Designing an antibody Fv against PhnN

The target is ribose 1,5-bisphosphate phosphokinase PhnN: MGCLIYLVGASGVGKDTLLAAARQRYPEWLVAHRYVTRDSGASENSVFLTPEEFMARRRAGLFALSWEAHGLHYGLGIELDAWLARDRVVLVNGSRRALPSARARFGAALTPVVMTASDEVLRARLRRRGREDEAEIEDRLARHRELRDALPELPRLDNGGPLDLTLAALERLVDGEVMA

The starting Fv, numbered sequentially along its heavy (H:) and light (L:) chains, is: VH: DVQLQESGPSLVKPSQTLSLTCSVTGDSIDEDTWSWIRKFPGNRLEYMGYVDDDGNTYYNPSLKSRISITRDTSKNQYYLDLNSVTTEDTATYYCANSQLDYWGQGTLVTVSA VL: DIVLTQSPATLSVTPGNSVSLSCRASQSVSEYLHWYQQKSHESPRLLIKYVDELESGIPSRFRGRGRGTRFRLSINSVETEDFGMYFCQQNYGGRYTFGGGTKLEIK

Backbone model:
Amino acid sequence: MGCLIYLVGASGVGKDTLLAAARQRYPEWLVAHRYVTRDSGASENSVFLTPEEFMARRRAGLFALSWEAHGLHYGLGIELDAWLARDRVVLVNGSRRALPSARARFGAALTPVVMTASDEVLRARLRRRGREDEAEIEDRLARHRELRDALPELPRLDNGGPLDLTLAALERLVDGEVMA
Amino acid sequence: DVQLQESGPSLVKPSQTLSLTCSVTGDSIDEDTWSWIRKFPGNRLEYMGYVDDDGNTYYNPSLKSRISITRDTSKNQYYLDLNSVTTEDTATYYCANSQLDYWGQGTLVTVSA
Amino acid sequence: DIVLTQSPATLSVTPGNSVSLSCRASQSVSEYLHWYQQKSHESPRLLIKYVDELESGIPSRFRGRGRGTRFRLSINSVETEDFGMYFCQQNYGGRYTFGGGTKLEIK
């Protein structure tokens, strides 16, 4: 049985950047595309479906998961089942809200992972943006810590440093799941 | 469980800005899209707009020049500002999640001199 | 914007009888049509999503049907708890509109 790495984390921790890098670094791993009801062009990890085609596929049971966000509809296709049956490592940009459904759907094949960055890194990123004062930055860091710690049983993936280190940590996490 | 609760003034004078807060508990607002809806006297519902997890917004075209929806992830709150109100803006205002399956209790705002 | 027109505006029914509520869209919304109930002094409650999918905890006497521009909500053997307002809502293409509502009241 393959391994489905389900990445969750706050906006700004770099989930999509990590997925793009992993696709290049580990060509045997698969990154799941999202089916989405908006044509966003070729620049994203998504496949456009008209609302009619999305609903037809949903009715036919061709999505392993589907949800609504940002005024749009999103789906992950049942090709995930075929990939997992062929013992592939599959990565997906997940949603914390959809995590209970993902656990019910994928069971032991699912490995949820919380992406984090250190307080110092997030503080530096927020200061560089220049949109918050220092008190607001500290409030955001406190909230981020609370959300980060809400799922203490899940593996962590620190994306506060060089991307190569995050990729190496991801590979070790994947190797631990595959070998177990 | 996700819970949403509206707060703000119950009375606003014409031409002023109506400002409401939605407090969310049981979930993080930076993981979902959050909406404002209002119900007029006479039971008509109007979808007003949303703010998503990246801070992007959608506004009903009928309100576009007057509405602003913002958020503060550090407080797990999002906000409605409706400018230049008239008595026609008297309504019960609700906050809700993107799928409209979790709603606040609603808050009545009356616009009168 | 897509206009949803509900009819009738008010429907009087004796408990135990069945009713059917209409929702028409000004253009096709495919199957992106949902139904809500709102009782006095309560928030709207989702009954049915995507035309005919009952939400958890909703009694099976509620049934939806339709597609495209014409939709109906049926309530078999109306119970006293069913009286209130009913709204259809569409989100085709990420734009949200509500119908004007049907008031279901005791005859």
């Amino acid at each position: 049985m393959g391994c489905l790495i389900y990445l969750v984390g706050a906006s700004g921790v770099g989930k999509d950047t990590l997925l793009a890098a992993a696709r290049q670094r580990y060509p045997e791993w698969l990154v799941a595309h999202r089916y989405v009801t908006r044509d966003s062009g070729a620049s994203e990890n998504s496949v456009f479906l008209t609302p009619e085609e999305f609903m037809a596929r949903r009715r036919a049971g061709l999505f392993a998961l589907s949800w609504e966000a940002h005024g749009l509809h999103y789906g992950l296709g049942i090709e995930l089942d075929a990939w997992l049956a062929r013992d592939r490592v599959v990565l997906v940009n997940g949603s914390r809200r959809a995590l209970p459904s993902a656990r019910a759907r994928f069971g032991a094949a699912l490995t949820p992972v919380v992406m984090t960055a250190s307080d110092e890194v997030l503080r530096a990123r927020l200061r560089r943006r220049g949109r918050e004062d220092e008190a607001e930055i500290e409030d955001r860091l406190a909230r981020h810590r609370e959300l980060r710690d809400a799922l203490p049983e899940l593996p962590r993936l620190d994306n506060g440093g060089p991307l190569d280190l995050t990729l190496a940590a991801l590979e070790r996490l994947v190797d631990g799941e595959v070998m177990a | 469980d996700v819970q949403l609760q509206e707060s703000g003034p119950s009375l606003v004078k014409p031409s002023q800005t109506l400002s409401l807060t939605c407090s969310v508990t049981g979930d993080s607002i930076d993981e979902d899209t959050w909406s404002w809806i209002r119900k007029f006297p006479g039971n008509r519902l109007e979808y007003m707009g949303y703010v998503d997890d990246d801070g992007n917004t959608y506004y009903n075209p009928s309100l576009k020049s007057r509405i602003s929806i913002t958020r503060d992830t550090s407080k797990n709150q999002y906000y409605l500002d409706l400018n230049s109100v008239t008595t026609e803006d008297t309504a019960t205002y609700y906050c809700a999640n993107s799928q409209l399956d979790y709603w606040g209790q609603g808050t009545l705002v009356t616009v009168s001199a | 914007d897509i206009v949803l027109t509900q009819s009738p505006a008010t429907l009087s029914v004796t408990p135990g009888n069945s009713v059917s509520l209409s929702c028409r869209a000004s253009q096709s919304v495919s199957e992106y049509l949902h139904w809500y109930q709102q009782k006095s002094h309560e928030s709207p409650r989702l009954l049915i999503k995507y035309v005919d999918e009952l939400e958890s905890g909703i009694p099976s006497r509620f049934r939806g049907r339709g597609r495209g521009t014409r939709f109906r909500l049926s309530i078999n053997s109306v119970e006293t708890e069913d009286f209130g307002m009913y709204f259809c809502q569409q989100n085709y293409g990420g734009r949200y509109t509500f119908g004007g509502g049907t008031k279901l009241e005791i005859k």

Every structure and outcome here comes from a computational prediction, with nothing measured in a lab.

1. H:I29 has no stable contact, and H:D54 only grazes S11 (target residues carry no prefix). What does H:I29→N/H:D54→E do? Computed binding goes up, and this variant becomes the baseline. H:N29 rests against R96 with a backbone hydrogen bond, H:E54 hydrogen-bonds to S11, and framework residues H:R71 and H:T73 engage D139. Glutamate's extra reach may matter, though either substitution could be responsible.

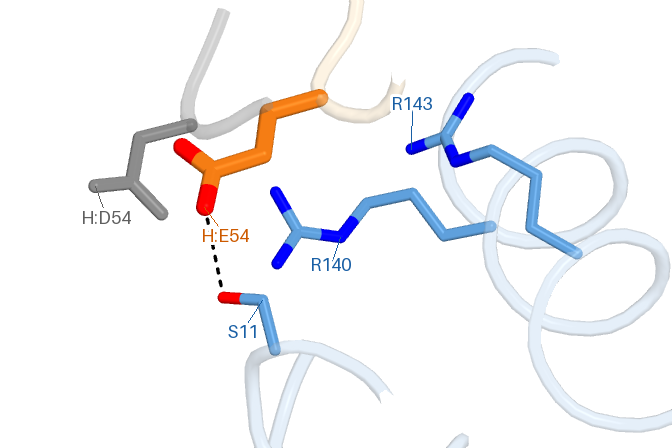
H:D54→E near S11, R140 and R143, with the old side chain gray, the new one orange and target residues blue. Throughout, dashed lines are the polar contacts of just the one model drawn; the discussion ignores those that don't recur across predictions.

2. H:T33 brushes H70, L:S30 brushes E52 and M55, and L:G93 has no lasting partner. How does H:T33→D/L:S30→D/L:G93→D fare? The modelled interface improves, and these substitutions join the baseline. H:D33 hydrogen-bonds to the side chain and backbone of H70, L:D30 lies against E52, and L:D93 skims G71. Anchoring the H70 loop is a plausible reason, though it is not tested separately.

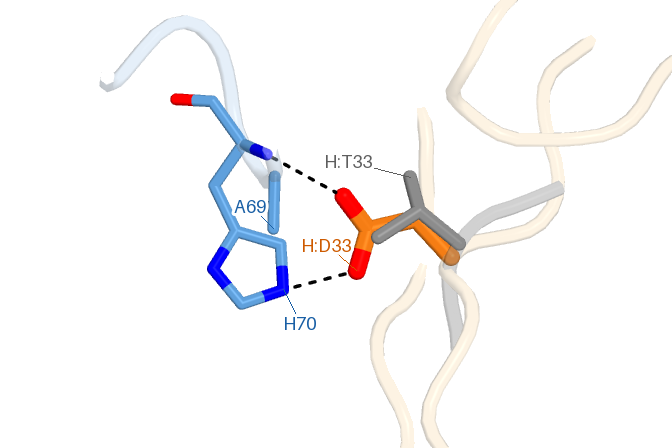
H:T33→D beside target residues A69 and H70.

3. What follows from H:S28→V/H:Q99→P, where the serine grazes R143 and the glutamine hydrogen-bonds to the backbone of E68? Computed binding is about level, so the baseline stays. H:V28 makes a backbone hydrogen bond to R96, and H:P99 sits against E68 and R97. These contacts may offset the lost glutamine bond.

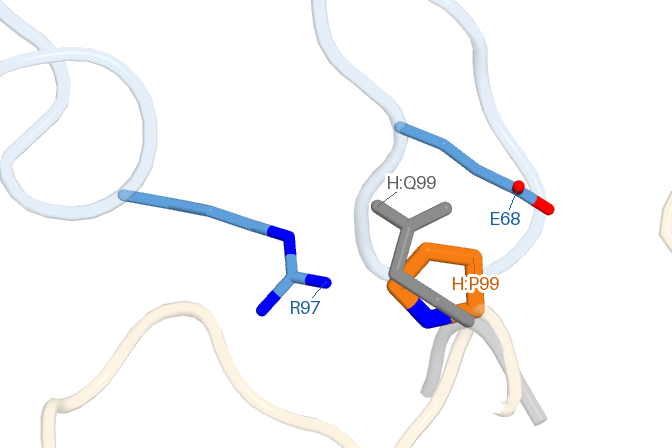
H:Q99→P with E68 and R97.

4. H:Q99 bonds to E68, and L:D52 forms a salt bridge with R59. L:Y32 nestles among P51, M55 and H73, hydrogen-bonding to the P51 backbone. What comes of H:Q99→R/L:Y32→N/L:D52→Q? It is predicted to weaken binding greatly and is discarded. The Fv cannot be placed reliably, so its new contacts are unknown. Losing the aromatic ring and the acid together may be too costly.

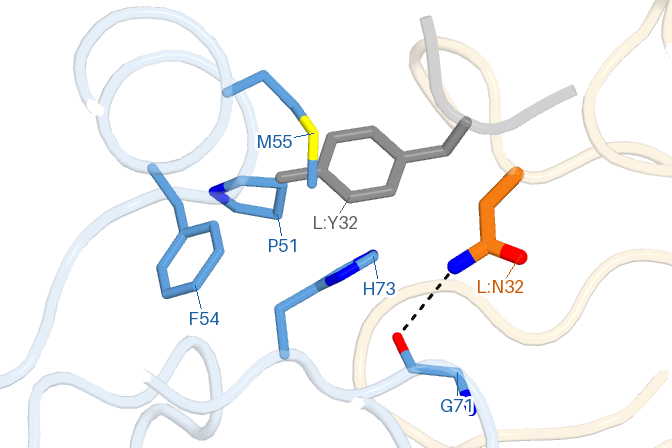
L:Y32→N with P51, F54, M55 and H73.

5. L:Y92 lies against P51 and E52 and hydrogen-bonds to the latter, while L:D52 pairs with R59. Which way does L:D52→K/L:Y92→D move the prediction? Computed binding goes down sharply, and the baseline stands. Neither new residue keeps a stable contact. Each brings the same charge as a former partner, R59 or E52, so repulsion probably adds to the loss.

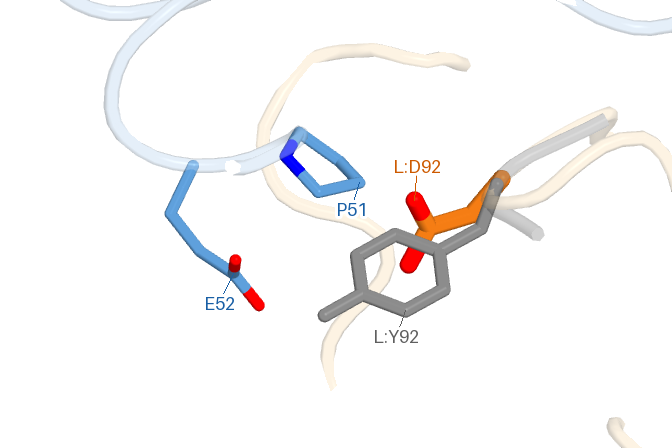
L:Y92→D beside P51 and E52.

6. In the baseline, H:D33 holds H70, H:E54 bonds to S11 and salt-bridges R140, and L:Y32 covers the P51 patch. What about H:D33→T/H:E54→R/L:Y32→M? This variant is expected to reduce affinity and is dropped. The pose shifts. H:T33 and L:M32 stay in contact but lose their bonds to the target backbone, and H:R54 approaches R131 and R140, which probably repel it.

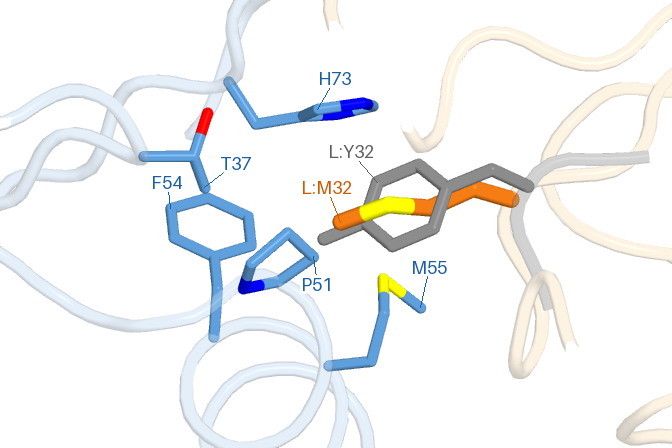
L:Y32→M with P51, F54, M55 and H73.

7. H:N29 contacts R96, H:S98 skims E68 and R97, and L:D30 leans on E52. How does H:N29→L/H:S98→P/L:D30→G compare? The modelled interface deteriorates, so the baseline is kept. Leucine still touches R96 but without the backbone hydrogen bond, proline remains marginal, and glycine lets go of E52. The lost contacts or altered loop flexibility could be the cause.

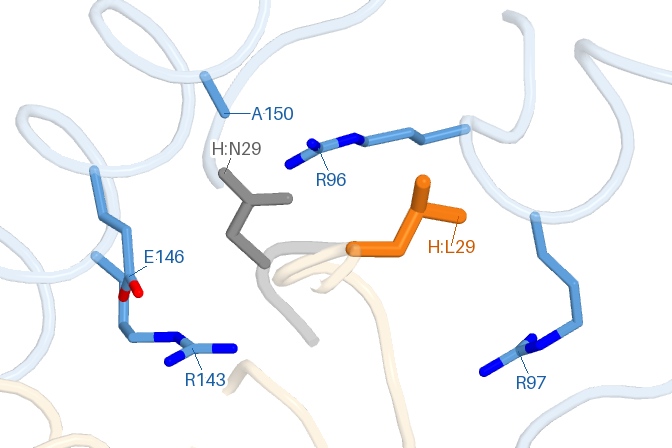
H:N29→L near R96, R97 and R143.

8. Suppose the L:D52 bridge to R59 and the L:Y92 contacts with P51 and E52 meet a different pair of substitutions, L:D52→P/L:Y92→S. What then? The pair is expected to hurt and is not kept. Proline has no lasting contact, and serine only brushes P51 and G71. New hydrogen bonds elsewhere in the light chain apparently fail to compensate.

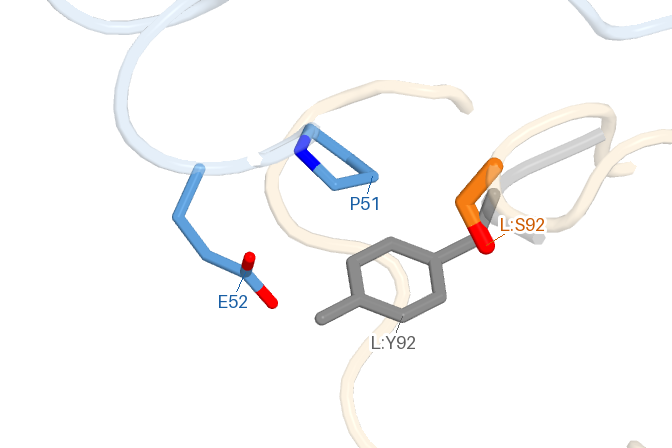
L:Y92→S beside P51 and E52.

9. L:Y50 presses against M55, R58 and H73, hydrogen-bonds to E68 and H73, and reaches R59 through its backbone. L:Y96 hardly meets G71. What is the effect of L:Y50→M/L:Y96→W? Computed binding goes down steeply, leaving the baseline in place. Tryptophan gains contact with H70 and G71, but methionine retains only M55 and H73, and the L:D52 salt bridge disappears. Tyrosine's combination of ring and hydroxyl likely suits this partly polar site, although the bulkier tryptophan may share the blame.

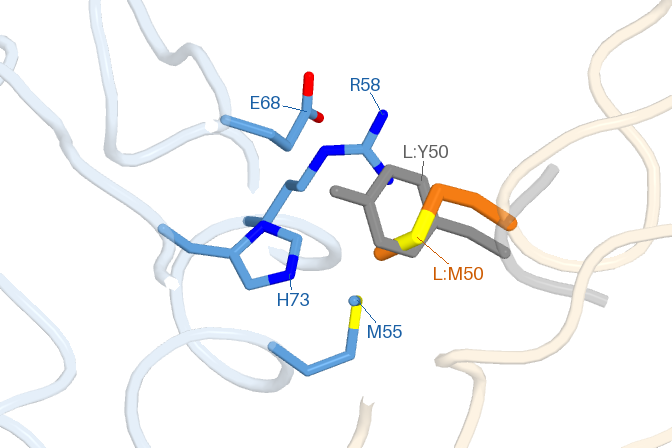
L:Y50→M with M55, R58, E68 and H73.

10. The backbone of H:D30 bonds to R143, and L:E53 salt-bridges R58 and R59. Where does H:D30→Y/L:E53→Q lead? Predicted affinity hardly moves, and the baseline is retained. H:Y30 settles against R96, L99, P100 and L151, while L:Q53 hydrogen-bonds to R58. Added nonpolar contact may balance the lost charge pairing.

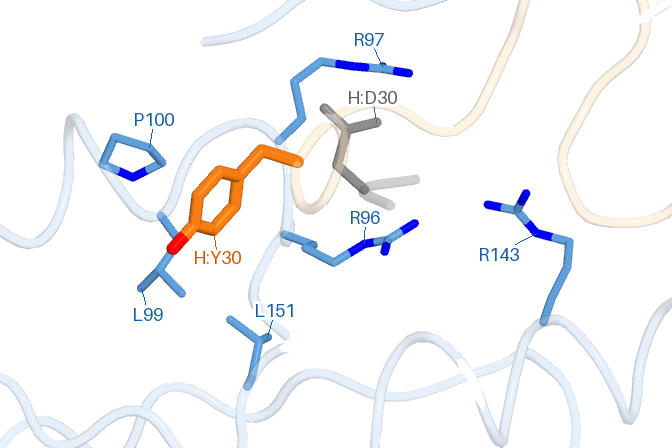
H:D30→Y among target residues R96, L99, P100 and L151.

11. H:D53 rests on R143, L:N91 hydrogen-bonds to E68, and L:G94 grazes G71. What does H:D53→E/L:N91→R/L:G94→T bring? The modelled interface is about as good as before, so the baseline carries on. L:R91 salt-bridges E68 and L:T94 meets G71, while H:E53 makes only glancing contacts. Gains and losses may cancel.

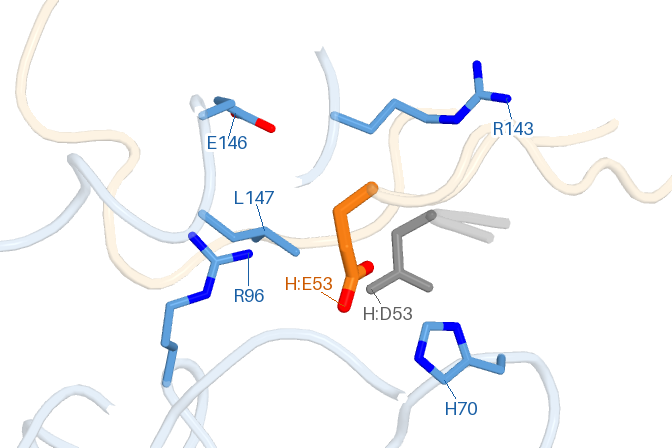
H:D53→E near H70, R96 and R143.

12. H:D30 bonds to R143, H:D52 touches H70, and L:D30 touches E52. What happens when all become glutamine, in H:D30→Q/H:D52→Q/L:D30→Q? The variant is expected to reduce affinity severely and is set aside. H:Q30 bonds to R97 and L:Q30 to the E52 backbone, but H:Q52 leaves H70. Hydrogen bonds from H:E54 to S11 and H:T73 to D139 also vanish, suggesting a wider loosening of the heavy chain's hold.

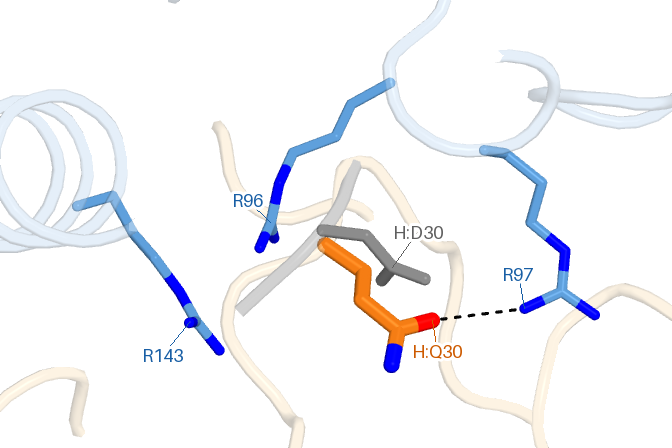
H:D30→Q with R96, R97 and R143.

13. L:V51 just reaches R59, the salt-bridge partner of L:D52. How does L:V51→R/L:D52→E turn out? It is predicted to weaken binding and is not adopted. Glutamate preserves the bridge, but L:R51 places a positive charge near R59, making repulsion the likelier explanation.

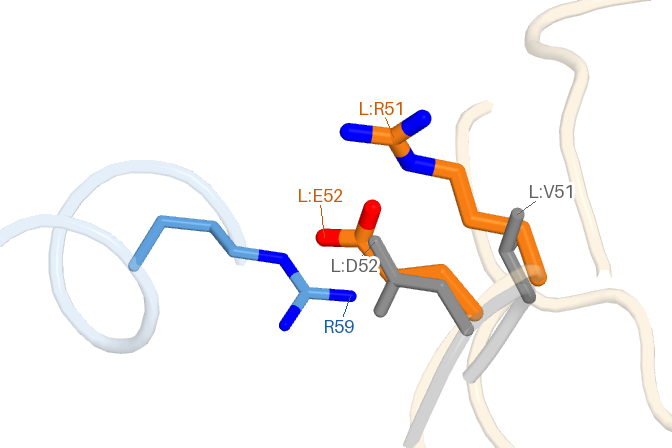
L:V51→R/L:D52→E beside R59.

14. H:E31 lightly touches G94, S95, R96 and R143, while L:E31 lies against M55 and salt-bridges R59. What should we expect from H:E31→D/L:E31→K? Computed binding goes far down, and the baseline remains. No dependable bound arrangement emerges, so new contacts cannot explain the result. Charge reversal beside R59 is a reasonable suspect.

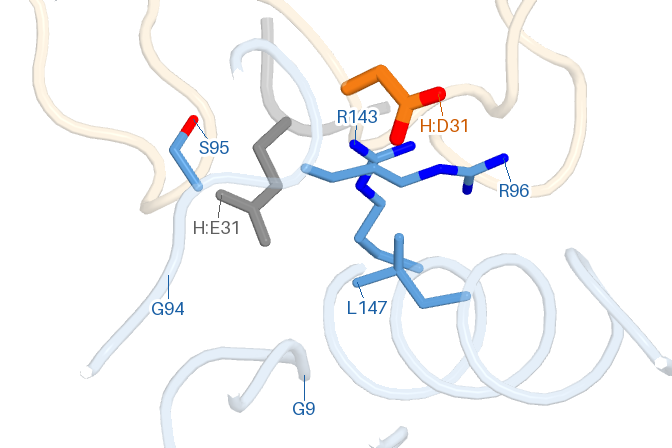
H:E31→D overlaid on the baseline pose, with G94, S95, R96 and R143.

15. H:D33 bonds to H70, L:Y32 fits against P51, M55 and H73, and L:G94 skims G71. How does H:D33→Q/L:Y32→P/L:G94→A do? It is expected to hurt badly and is rejected. The Fv's placement is too uncertain to read contacts. Proline removes the aromatic ring and may distort its loop, while glutamine may fit H70 poorly.

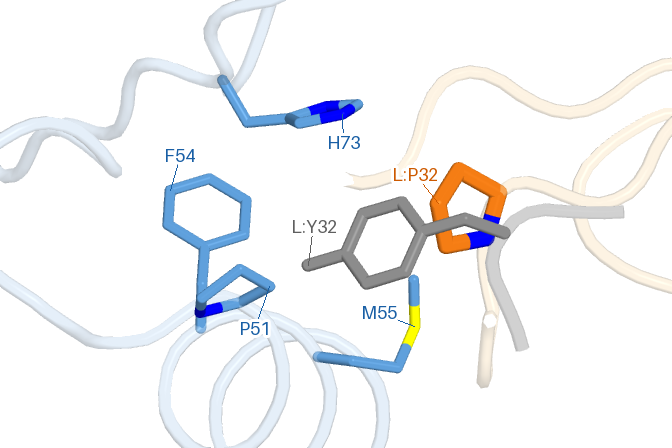
L:Y32→P overlaid on the baseline pose, with P51, F54, M55 and H73.

16. H:E54 spans S11 and R140, and H:Q99 bonds to the E68 backbone. What results from H:E54→D/H:Q99→E? The modelled interface deteriorates, and the baseline is unchanged. The shorter H:D54 keeps R140 but misses S11, while H:E99 loses the hydrogen bond and sets its negative charge beside E68. Either could contribute.

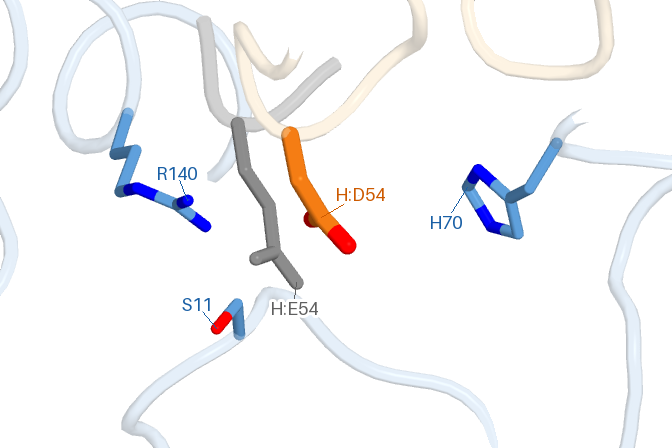
H:E54→D with S11, H70 and R140.

The best design is variant 2, carrying H:I29→N/H:T33→D/H:D54→E/L:S30→D/L:G93→D. Its computed binding is far better than the start's, though its interface is predicted with only moderate confidence.

Its sequence is: VH: DVQLQESGPSLVKPSQTLSLTCSVTGDSNDEDDWSWIRKFPGNRLEYMGYVDDEGNTYYNPSLKSRISITRDTSKNQYYLDLNSVTTEDTATYYCANSQLDYWGQGTLVTVSA VL: DIVLTQSPATLSVTPGNSVSLSCRASQSVDEYLHWYQQKSHESPRLLIKYVDELESGIPSRFRGRGRGTRFRLSINSVETEDFGMYFCQQNYDGRYTFGGGTKLEIK

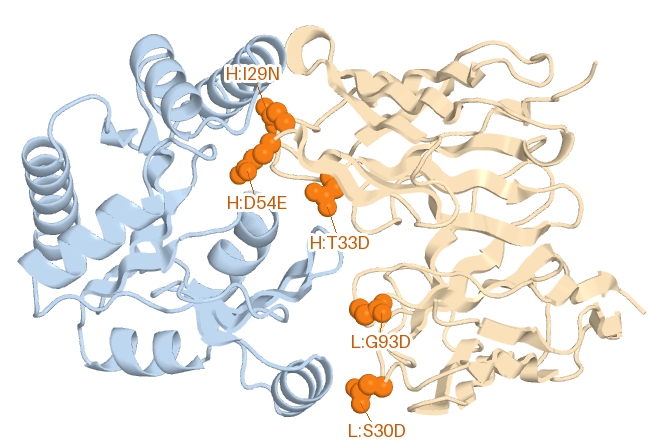
The final complex, with PhnN pale blue, the Fv pale orange and side chains that differ from the start as orange spheres.

Against this arginine-rich surface, the predictions favor an acidic binder with well-placed tyrosines. Because substitutions always came in groups, each positional preference is an inference. On the light chain, the favored pattern has acids at L:E31 and L:D52 facing R59, with tyrosines at L:Y32, L:Y50 and L:Y92 supplying both packing and hydrogen bonds around P51, E52, M55 and H73. On the heavy chain, it has a small polar residue, H:N29, at R96, short acids H:D32 at R97 and H:D33 and H:D52 at H70, and a longer acid, H:E54, reaching both S11 and R140.

The predictions disfavor positive charges near R59 or R140, acids at light position 92 or heavy position 99, and loss of those tyrosines. They tolerate changes at H:S28, H:D53, L:E53 and L:N91 in the combinations tried, but new contacts there bring no net computed gain.